Biochemist: The target is a DUF3558 domain-containing protein from Rhodococcus.

Target sequence: MRSSSDPLRPAVRATCLLAATVVLAGCGSGGGSDTDPAAATTTSVPAQPGAFVGECGSLTDAEVYERAGIAGLTPVSRNGIKCRWEADGGERYVMFTWYRGSPIDRERSVAKGIGHEVHDLEIAGHRGFSSQNVGFCEVALGTGSDFVHWLVRYGTGSAPSDPCEAPTALGRLTLEKAK

Starting minibinder: RVRMRVKFDDGELSEEDEEEIEDNLEYYQERYEIYLEEAPFPKGGKPTPKQRRKYKRIRKFLAKYYKEDLADWVSEEFGDTTLTNFRVEYEEDD

Computed backbone of the complex, before any changes:
């Protein structure tokens, strides 16, 4: 049957190639298709900071509590670009970080590398990703050369079936307020 | 607590460049700690051999990834500067 248990090997030998020569050199010179003019003209400056994101993403403690689904959260740190709320002695927590000048793709790669389930997403025109594991989700959303990052860890207690719902909602509100 | 200790072969790093490198190290250290919390040790329990192996793999992967990412970033951003030593220290909390 075609469903033999060979899915484990297919790529290894295929890397041999394409022995057939692919004319790789010419592709670069065809860069003329490159410039979809509409998009290119809107990014005339080098990487610039995104819109201003206030303390804790401009969210109040109440707005965080309302969306997190974790009882007993209290703020434990706040320093302008990083905010953290904890419950149950820190076993459950919510964290906001505004990463300035950091490449969001680096964080995406780490999440994939440690085995998290990663999905691309877009909120209010900002591209990003979610990264989840059991009882854990983080959402990162690009803002110019920066990104905002919301993380919720549910710990050993009951976690929702979709742990990314809360950090996604927090991220959406952050972006709505940044305008 | 995780600390990343680094050394560079000298390029011409300004104070601004050194601050940017330190900011990246703080970011790496925090992310490393967060991902280690996902090591599957129940609090108060002894880890199984499988859990210990997973924990070691995660530590090894994170250390390697951040070392390579820092090395690449420094080489691209600062030209003549090369990361020559990188190690992760796990400090005991009291």
């Amino acid at each position: 049957m075609r469903s033999s248990s060979d899915p484990l090997r297919p790529a290894v030998r295929a890397t041999c190639l394409l022995a057939a020569t692919v004319v790789l050199a010419g592709c670069g010179s065809g860069g003329g298709s490159d410039t979809d003019p509409a998009a290119a003209t809107t990014t005339s400056v080098p990487a610039q900071p995104g819109a201003f994101v206030g303390e804790c993403g401009s969210l109040t403690d109440a707005e965080v509590y309302e969306r997190a689904g974790i009882a007993g959260l209290t703020p434990v740190s706040r320093n302008g670009i990083k905010c953290r709320w904890e419950a149950d002695g820190g076993e459950r927590y919510v964290m906001f970080t505004w990463y300035r000048g950091s490449p969001i793709d680096r964080e995406r790669s780490v999440a994939k590398g440690i085995g998290h389930e990663v999905h691309d997403l877009e909120i209010a025109g900002h591209r990003g990703f979610s990264s989840q594991n059991v009882g854990f989700c983080e959402v990162a959303l690009g803002t110019g050369s920066d990104f905002v990052h919301w993380l919720v860890r549910y710990g050993t207690g009951s976690a929702p079936s979709d742990p990314c719902e809360a950090p996604t909602a927090l991220g959406r509100l952050t972006l709505e307020k940044a305008k | 607590r995780v600390r990343m200790r680094v050394k560079f072969d000298d390029g011409e790093l300004s104070e601004e460049d050194e601050e940017e490198i330190e900011d990246n190290l703080e970011y790496y250290q925090e992310r490393y700690e967060i991902y280690l919390e996902e090591a599957p040790f129940p609090k108060g329990g002894k880890p199984t051999p499988k859990q210990r192996r997973k924990y070691k793999r995660i530590r090894k992967f994170l250390a390697k990834y951040y070392k390579e990412d820092l090395a690449d970033w420094v080489s691209e951003e600062f030209g003549d500067t090369t990361l020559t030593n990188f190690r992760v220290e796990y400090e005991e909390d009291d």

Structural biologist: Every structure and change in binding here is a computational prediction, not an experimental observation.

Biochemist: What happens with valine in place of the binder's Phe41 and alanine in place of Asp72?

Structural biologist: Predicted binding is essentially unchanged. The pose shifts, but neither position holds a steady contact with the target before or after. The starting design remains the current lead.

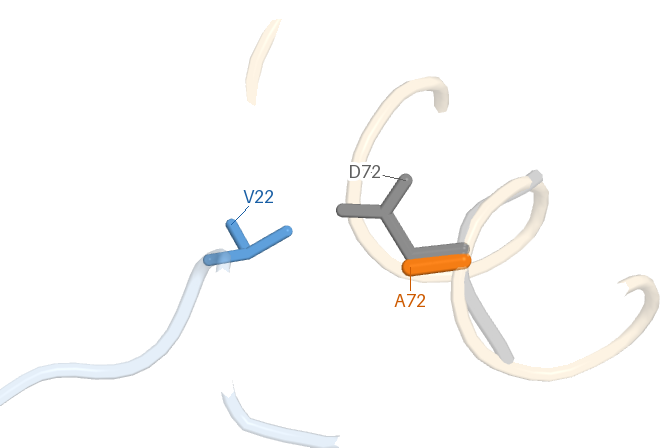
Alanine in place of binder Asp72, shown with target Val22; old side chains are gray, new ones orange and target residues blue. Dashes in these pictures mark polar contacts in a single prediction; the text goes by what most predictions agree on, which may be fewer bonds.

Biochemist: And proline in place of Glu37, histidine in place of Phe61 and lysine in place of Tyr65?

Structural biologist: Predicted affinity is far lower, and no reliable pose emerges. In the current lead, Glu37 hydrogen-bonds to target Tyr93, while both aromatic rings rest on the target helix spanning Arg106 to Ile114. Proline may distort the binder's first helix, though its effect is not isolated.

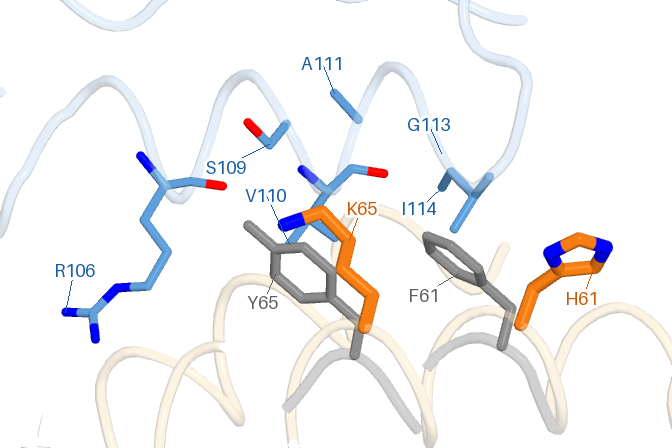
Lysine and histidine in place of binder Tyr65 and Phe61, with target Arg106, Val110 and Ile114.

Biochemist: What about glutamine in place of Glu30, valine in place of Glu37, serine in place of Glu38 and tryptophan in place of Asp69?

Structural biologist: These swaps are expected to reduce affinity greatly. The new arrangement is uncertain, but Glu30 and Asp69 normally form salt bridges with target Lys82 and Arg106, which neutral replacements cannot do.

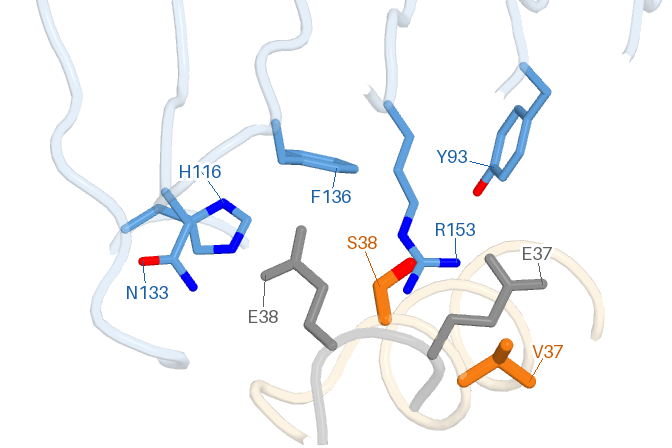
Serine and valine in place of binder Glu38 and Glu37, with target Tyr93 and Phe136.

Biochemist: Aspartate in place of Glu30, with asparagine in place of Glu77?

Structural biologist: Predicted affinity is about the same, so neither is kept. In a shifted pose, the shorter acid still pairs with target Lys82 and lies against Met95. Binder position 77 makes no lasting contact either way.

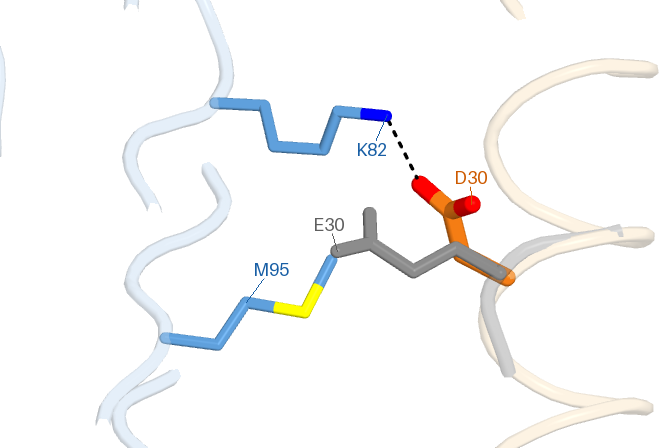
Aspartate in place of binder Glu30, with target Lys82 and Met95.

Biochemist: How about aspartate in place of Asn24, histidine in place of Glu37, glutamate in place of Tyr66 and glycine in place of Asp69?

Structural biologist: Predicted binding is much weaker, with no dependable pose. Tyr66 ordinarily covers target Val110, a nonpolar neighbor that probably suits a charge poorly. Glycine also gives up the salt bridge to target Arg106 and may loosen the binder's second helix.

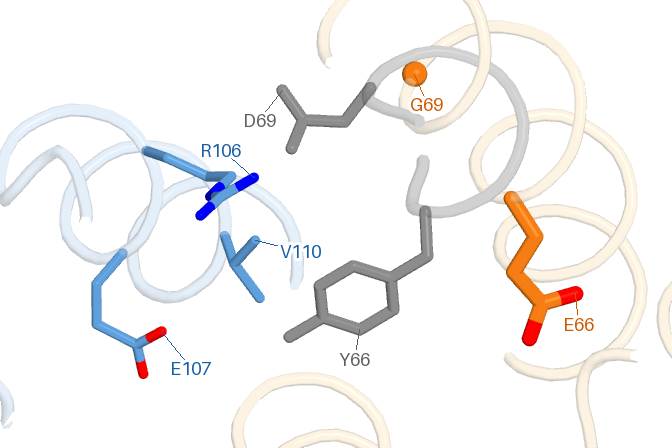
Glycine and glutamate in place of binder Asp69 and Tyr66, with target Arg106, Glu107 and Val110.

Biochemist: Suppose glutamine goes in place of Asn24, Arg31 and Glu38, and phenylalanine in place of Tyr65.

Structural biologist: Predicted binding is reduced. The swaps remove the charge that pairs Arg31 with target Glu107 and Glu138, and the hydroxyl linking Tyr65 to the backbone of target Arg106. Without a trustworthy pose, the cause stays open.

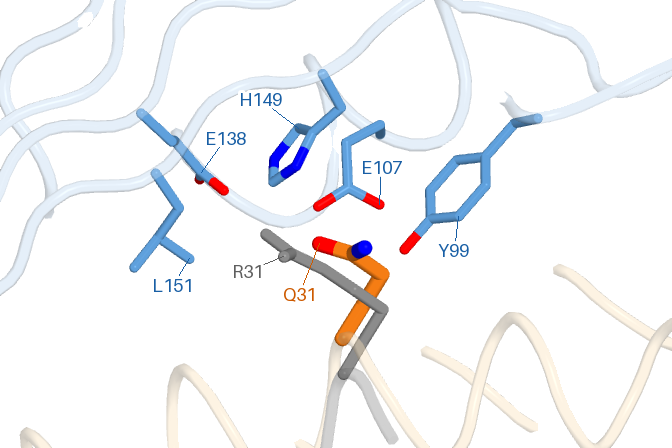
Glutamine in place of binder Arg31, with target Glu107, Glu138 and His149.

Biochemist: What of tryptophan in place of Tyr28, leucine in place of Arg31 and tyrosine in place of Ile34?

Structural biologist: Predicted affinity is much lower, and the binder's placement is unclear. Ile34 normally nestles against target Met95, Phe136 and Leu151, where tyrosine may be too bulky. Leucine, meanwhile, cannot reproduce the arginine's polar contacts.

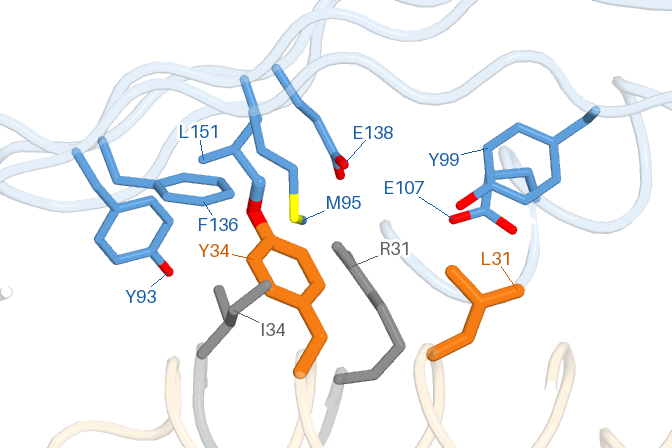
Tyrosine and leucine in place of binder Ile34 and Arg31, with target Met95, Phe136 and Glu138.

Biochemist: And glutamate in place of Ile34, with tryptophan in place of Tyr65?

Structural biologist: This design has far weaker predicted binding and no convincing pose. Burying a carboxylate on the isoleucine's hydrophobic patch is probably costly, although the larger ring could also fit poorly against the target helix.

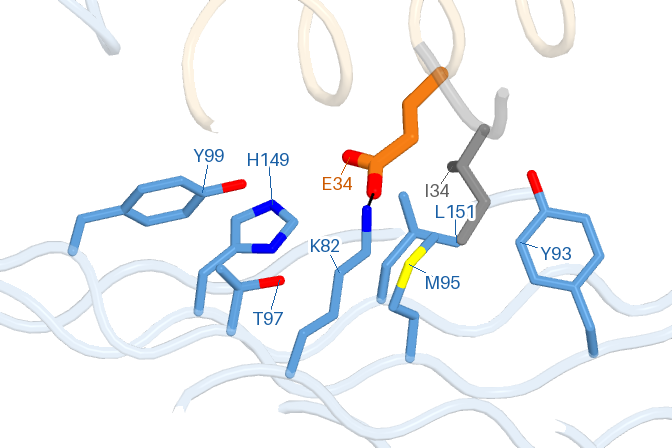
Glutamate in place of binder Ile34, with target Met95 and Leu151.

Biochemist: Take aspartate in place of Glu30, glutamine in place of both Arg31 and Glu38, and phenylalanine in place of Tyr65.

Structural biologist: Predicted binding is roughly unchanged, and the current lead stays. Gln31 only grazes the target's acids, but Gln38 lies against target His116 as well as Phe136, perhaps compensating. Phe65 still covers target Arg106 and Val110. The similar design with Gln24 instead of Asp30 fares worse, so context seems to matter.

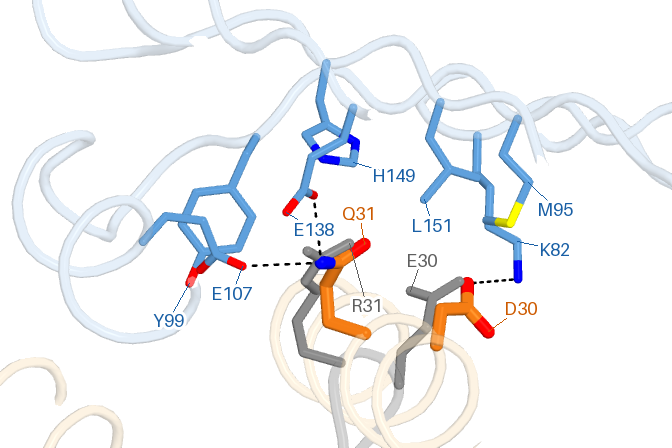
Glutamine and aspartate in place of binder Arg31 and Glu30, with target Lys82, Glu107 and Glu138.

Biochemist: What comes of threonine in place of Tyr28, valine in place of Ile34 and arginine in place of Glu38?

Structural biologist: They are expected to reduce affinity, and the pose is unresolved. Valine may underfill the hydrophobic patch. Glu38 ordinarily leans on target Phe136, where a longer, positive side chain may be unwelcome.

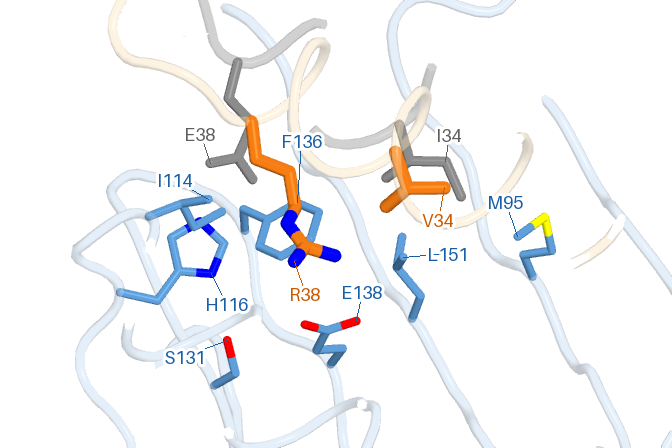
Arginine and valine in place of binder Glu38 and Ile34, with target Met95, His116 and Phe136.

Biochemist: Glutamine in place of Tyr28, methionine in place of Phe61 and isoleucine in place of Tyr65?

Structural biologist: Predicted affinity holds about level, so none carries forward. Met61 still meets target Gly113, though not Ile114, and Ile65 covers target Arg106 and Val110, suggesting that rings are optional here. As the pose shifts, binder Glu30 gains a salt bridge to target Arg84, while binder Ile34 loses target Leu151.

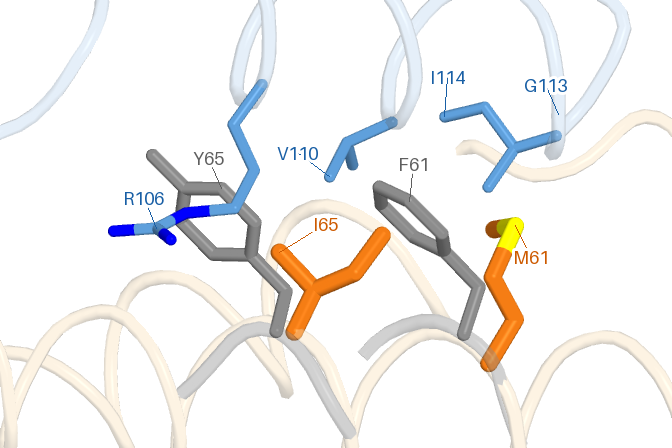
Isoleucine and methionine in place of binder Tyr65 and Phe61, with target Arg106, Val110 and Gly113.

Biochemist: Now valine in place of Ile34, tryptophan in place of Glu37, lysine in place of Glu38 and alanine in place of Asp69.

Structural biologist: Predicted binding is sharply reduced, leaving no credible pose. The design trims the hydrophobic contact at binder position 34 and removes acids that meet target Tyr93, Phe136 and Arg106. These losses may add up.

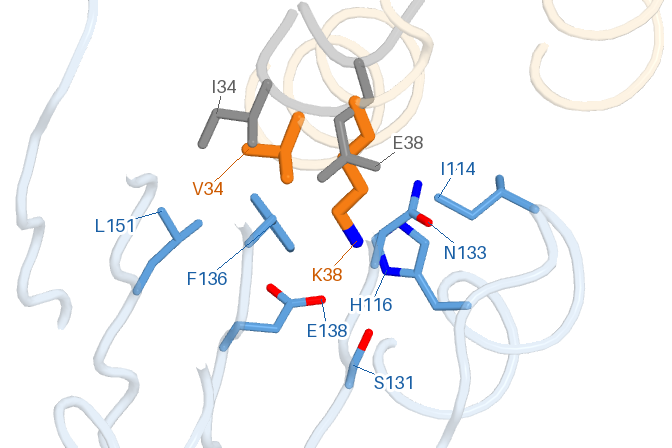
Lysine and valine in place of binder Glu38 and Ile34, with target His116, Phe136 and Leu151.

Biochemist: What about phenylalanine in place of Tyr35, lysine in place of Leu62, and arginine in place of both Glu38 and Tyr65?

Structural biologist: Predicted affinity is lower, and the geometry is uncertain. Phenylalanine lacks the hydroxyl that bonds Tyr35 to target Glu107 and Glu138. Lysine puts a charge where Leu62 touches target Ile114, probably a poor match.

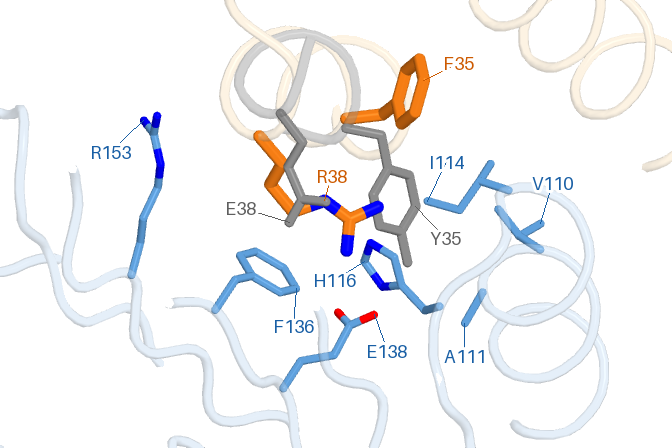
Arginine and phenylalanine in place of binder Glu38 and Tyr35, with target Ile114, Phe136 and Glu138.

Biochemist: And aspartate in place of Tyr28, glutamine in place of Glu37 and lysine in place of Tyr65?

Structural biologist: There is little change in predicted binding, and the starting design is still the current lead. Asp28 sits near the like charge of target Glu107, and Gln37 loses the hydrogen bond to target Tyr93. In the shifted pose, Lys65 bonds to target Ser109 and lies along Val110, which may help offset those costs.

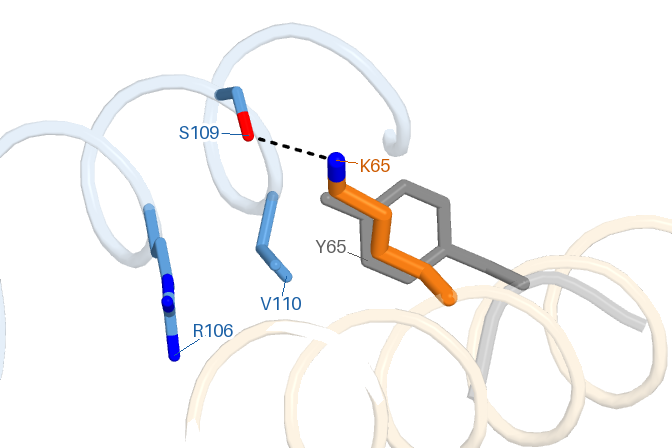
Lysine in place of binder Tyr65, with target Arg106, Ser109 and Val110.

Biochemist: How about glutamine in place of Glu38, aspartate in place of Glu68, glutamate in place of Ser75 and asparagine in place of Glu77?

Structural biologist: Predicted binding is improved, and this becomes the current lead. The pose moves, and Gln38 keeps target Phe136 while adding contact with the target's His116, a hydrogen bond to its Arg153 and a backbone hydrogen bond with its Asn133. The other swaps make no stable contacts, so glutamine is the likeliest contributor, though it is not tested alone.

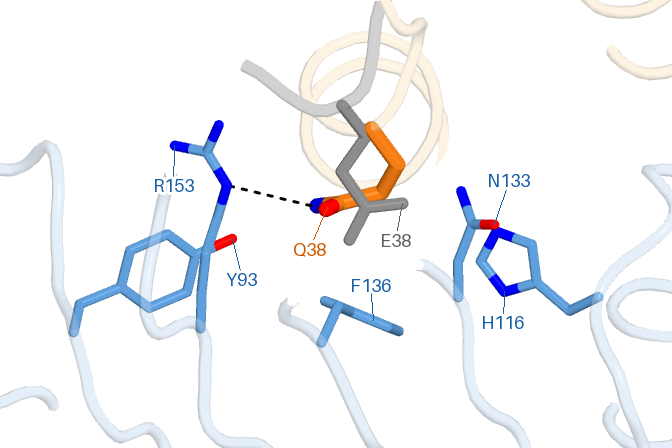
Glutamine in place of binder Glu38, with target His116, Asn133, Phe136 and Arg153.

Biochemist: On that design, what follows from glutamine in place of Asn24, leucine in place of Tyr27 and alanine in place of Asp69?

Structural biologist: Predicted affinity is far higher, and all three join the current lead. Where Tyr27 meets target Tyr99 and Glu107, Leu27 settles against target Ile81, Lys82 and Thr97, whose carbon-rich surfaces may suit it. Gln24 just brushes the target, and Ala69 touches target Arg106 without the salt bridge. The binder also repositions, so that its Trp73 hydrogen-bonds to target Ser102 and the backbone of Arg100. The gain may owe something to that new seating.

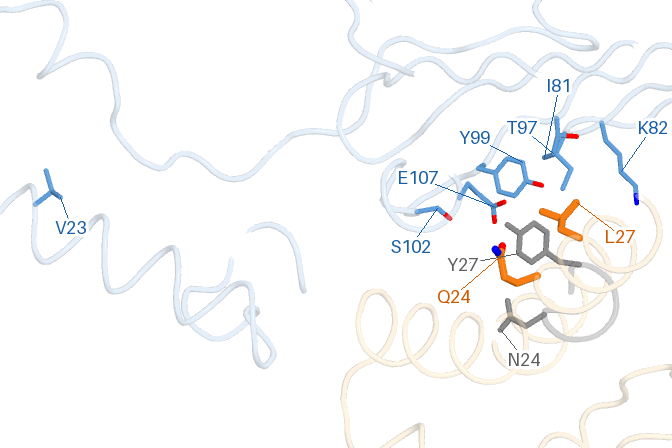
Leucine and glutamine in place of binder Tyr27 and Asn24, with target Ile81, Thr97 and Tyr99.

Biochemist: From there, aspartate in place of Glu30 and alanine in place of Asp72?

Structural biologist: The pair is expected to enhance affinity, and both are kept. Asp30 holds the salt bridge to target Lys82 but leaves Met95, while binder position 72 still only skims target Arg106. With another shift, binder Asp23 reaches target Ile81, binder Glu26 pairs with target Lys82, and binder Leu27 meets target Tyr99. Both swaps appear earlier in designs with no gain, so their value probably depends on the surrounding sequence.

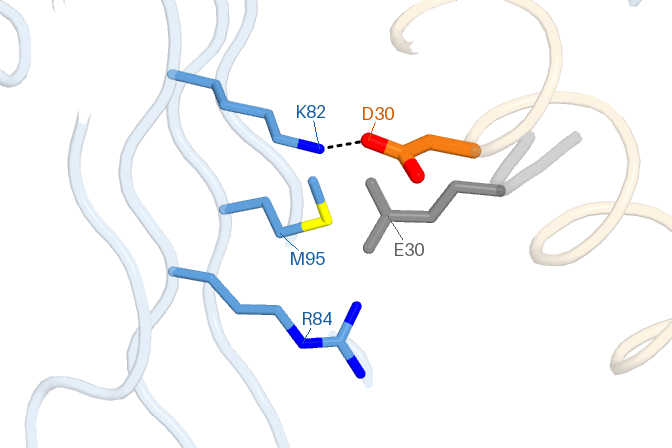
Aspartate in place of binder Glu30, with target Lys82, Arg84 and Met95.

Biochemist: What about valine in place of Arg31 and lysine in place of Gly79?

Structural biologist: Predicted binding is weaker, so the current lead stands. Arg31 forms salt bridges with target Glu107 and Glu138 and hydrogen bonds with target Tyr99 and His149, whereas valine scarcely reaches that surface. Contact with target Ile81 also slips away. Binder position 79, in a loop, has no steady contact either way, so losing the arginine is the likelier cause.

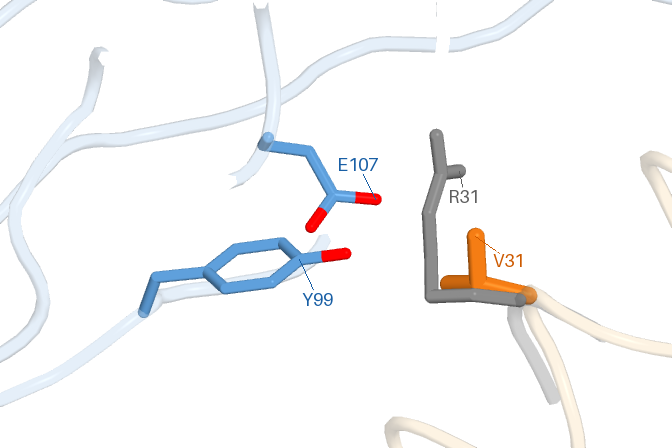
Valine in place of binder Arg31, with target Tyr99 and Glu107.

Biochemist: Which design comes out best overall?

Structural biologist: The one carrying Gln24, Leu27, Asp30, Gln38, Asp68, Ala69, Ala72, Glu75 and Asn77. Its predicted binding is far stronger than the starting design's, and its interface is modelled with confidence.

Final sequence: RVRMRVKFDDGELSEEDEEEIEDQLELYQDRYEIYLEQAPFPKGGKPTPKQRRKYKRIRKFLAKYYKDALAAWVEENFGDTTLTNFRVEYEEDD

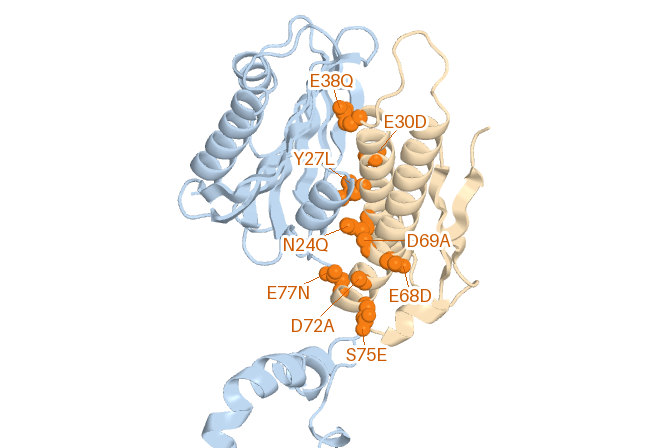
The whole final complex, with the target pale blue, the binder pale orange and side chains that differ from the start as orange spheres.

Biochemist: So what does this target want from a binder?

Structural biologist: On the binder's first helix, the predictions favor acids at 26 and 30 for target Lys82, leucine at 27 for target Ile81 and Tyr99, and isoleucine at 34 for target Met95, Phe136 and Leu151. Arginine at 31 and tyrosine at 35 complement the acidic area around target Glu138, although glutamine at 31 is tolerated in one combination. Glutamate at 37 suits target Tyr93 and Arg153, and glutamine at 38 suits target His116 and Phe136.

On the second helix, they favor side chains with nonpolar surface at 61, 62, 65 and 66, over the target helix bearing Val110 and Ile114, with some latitude at 61 and 65. Alanine suffices at 69, and tryptophan at 73 reaches the target loop around Ser102.

The predictions argue against replacing binder Ile34, or placing an aliphatic residue at 31, a positive charge at 38, a charge at 62 or 66, or proline or glycine within the helices. Because every design combines swaps, each of these preferences remains an inference.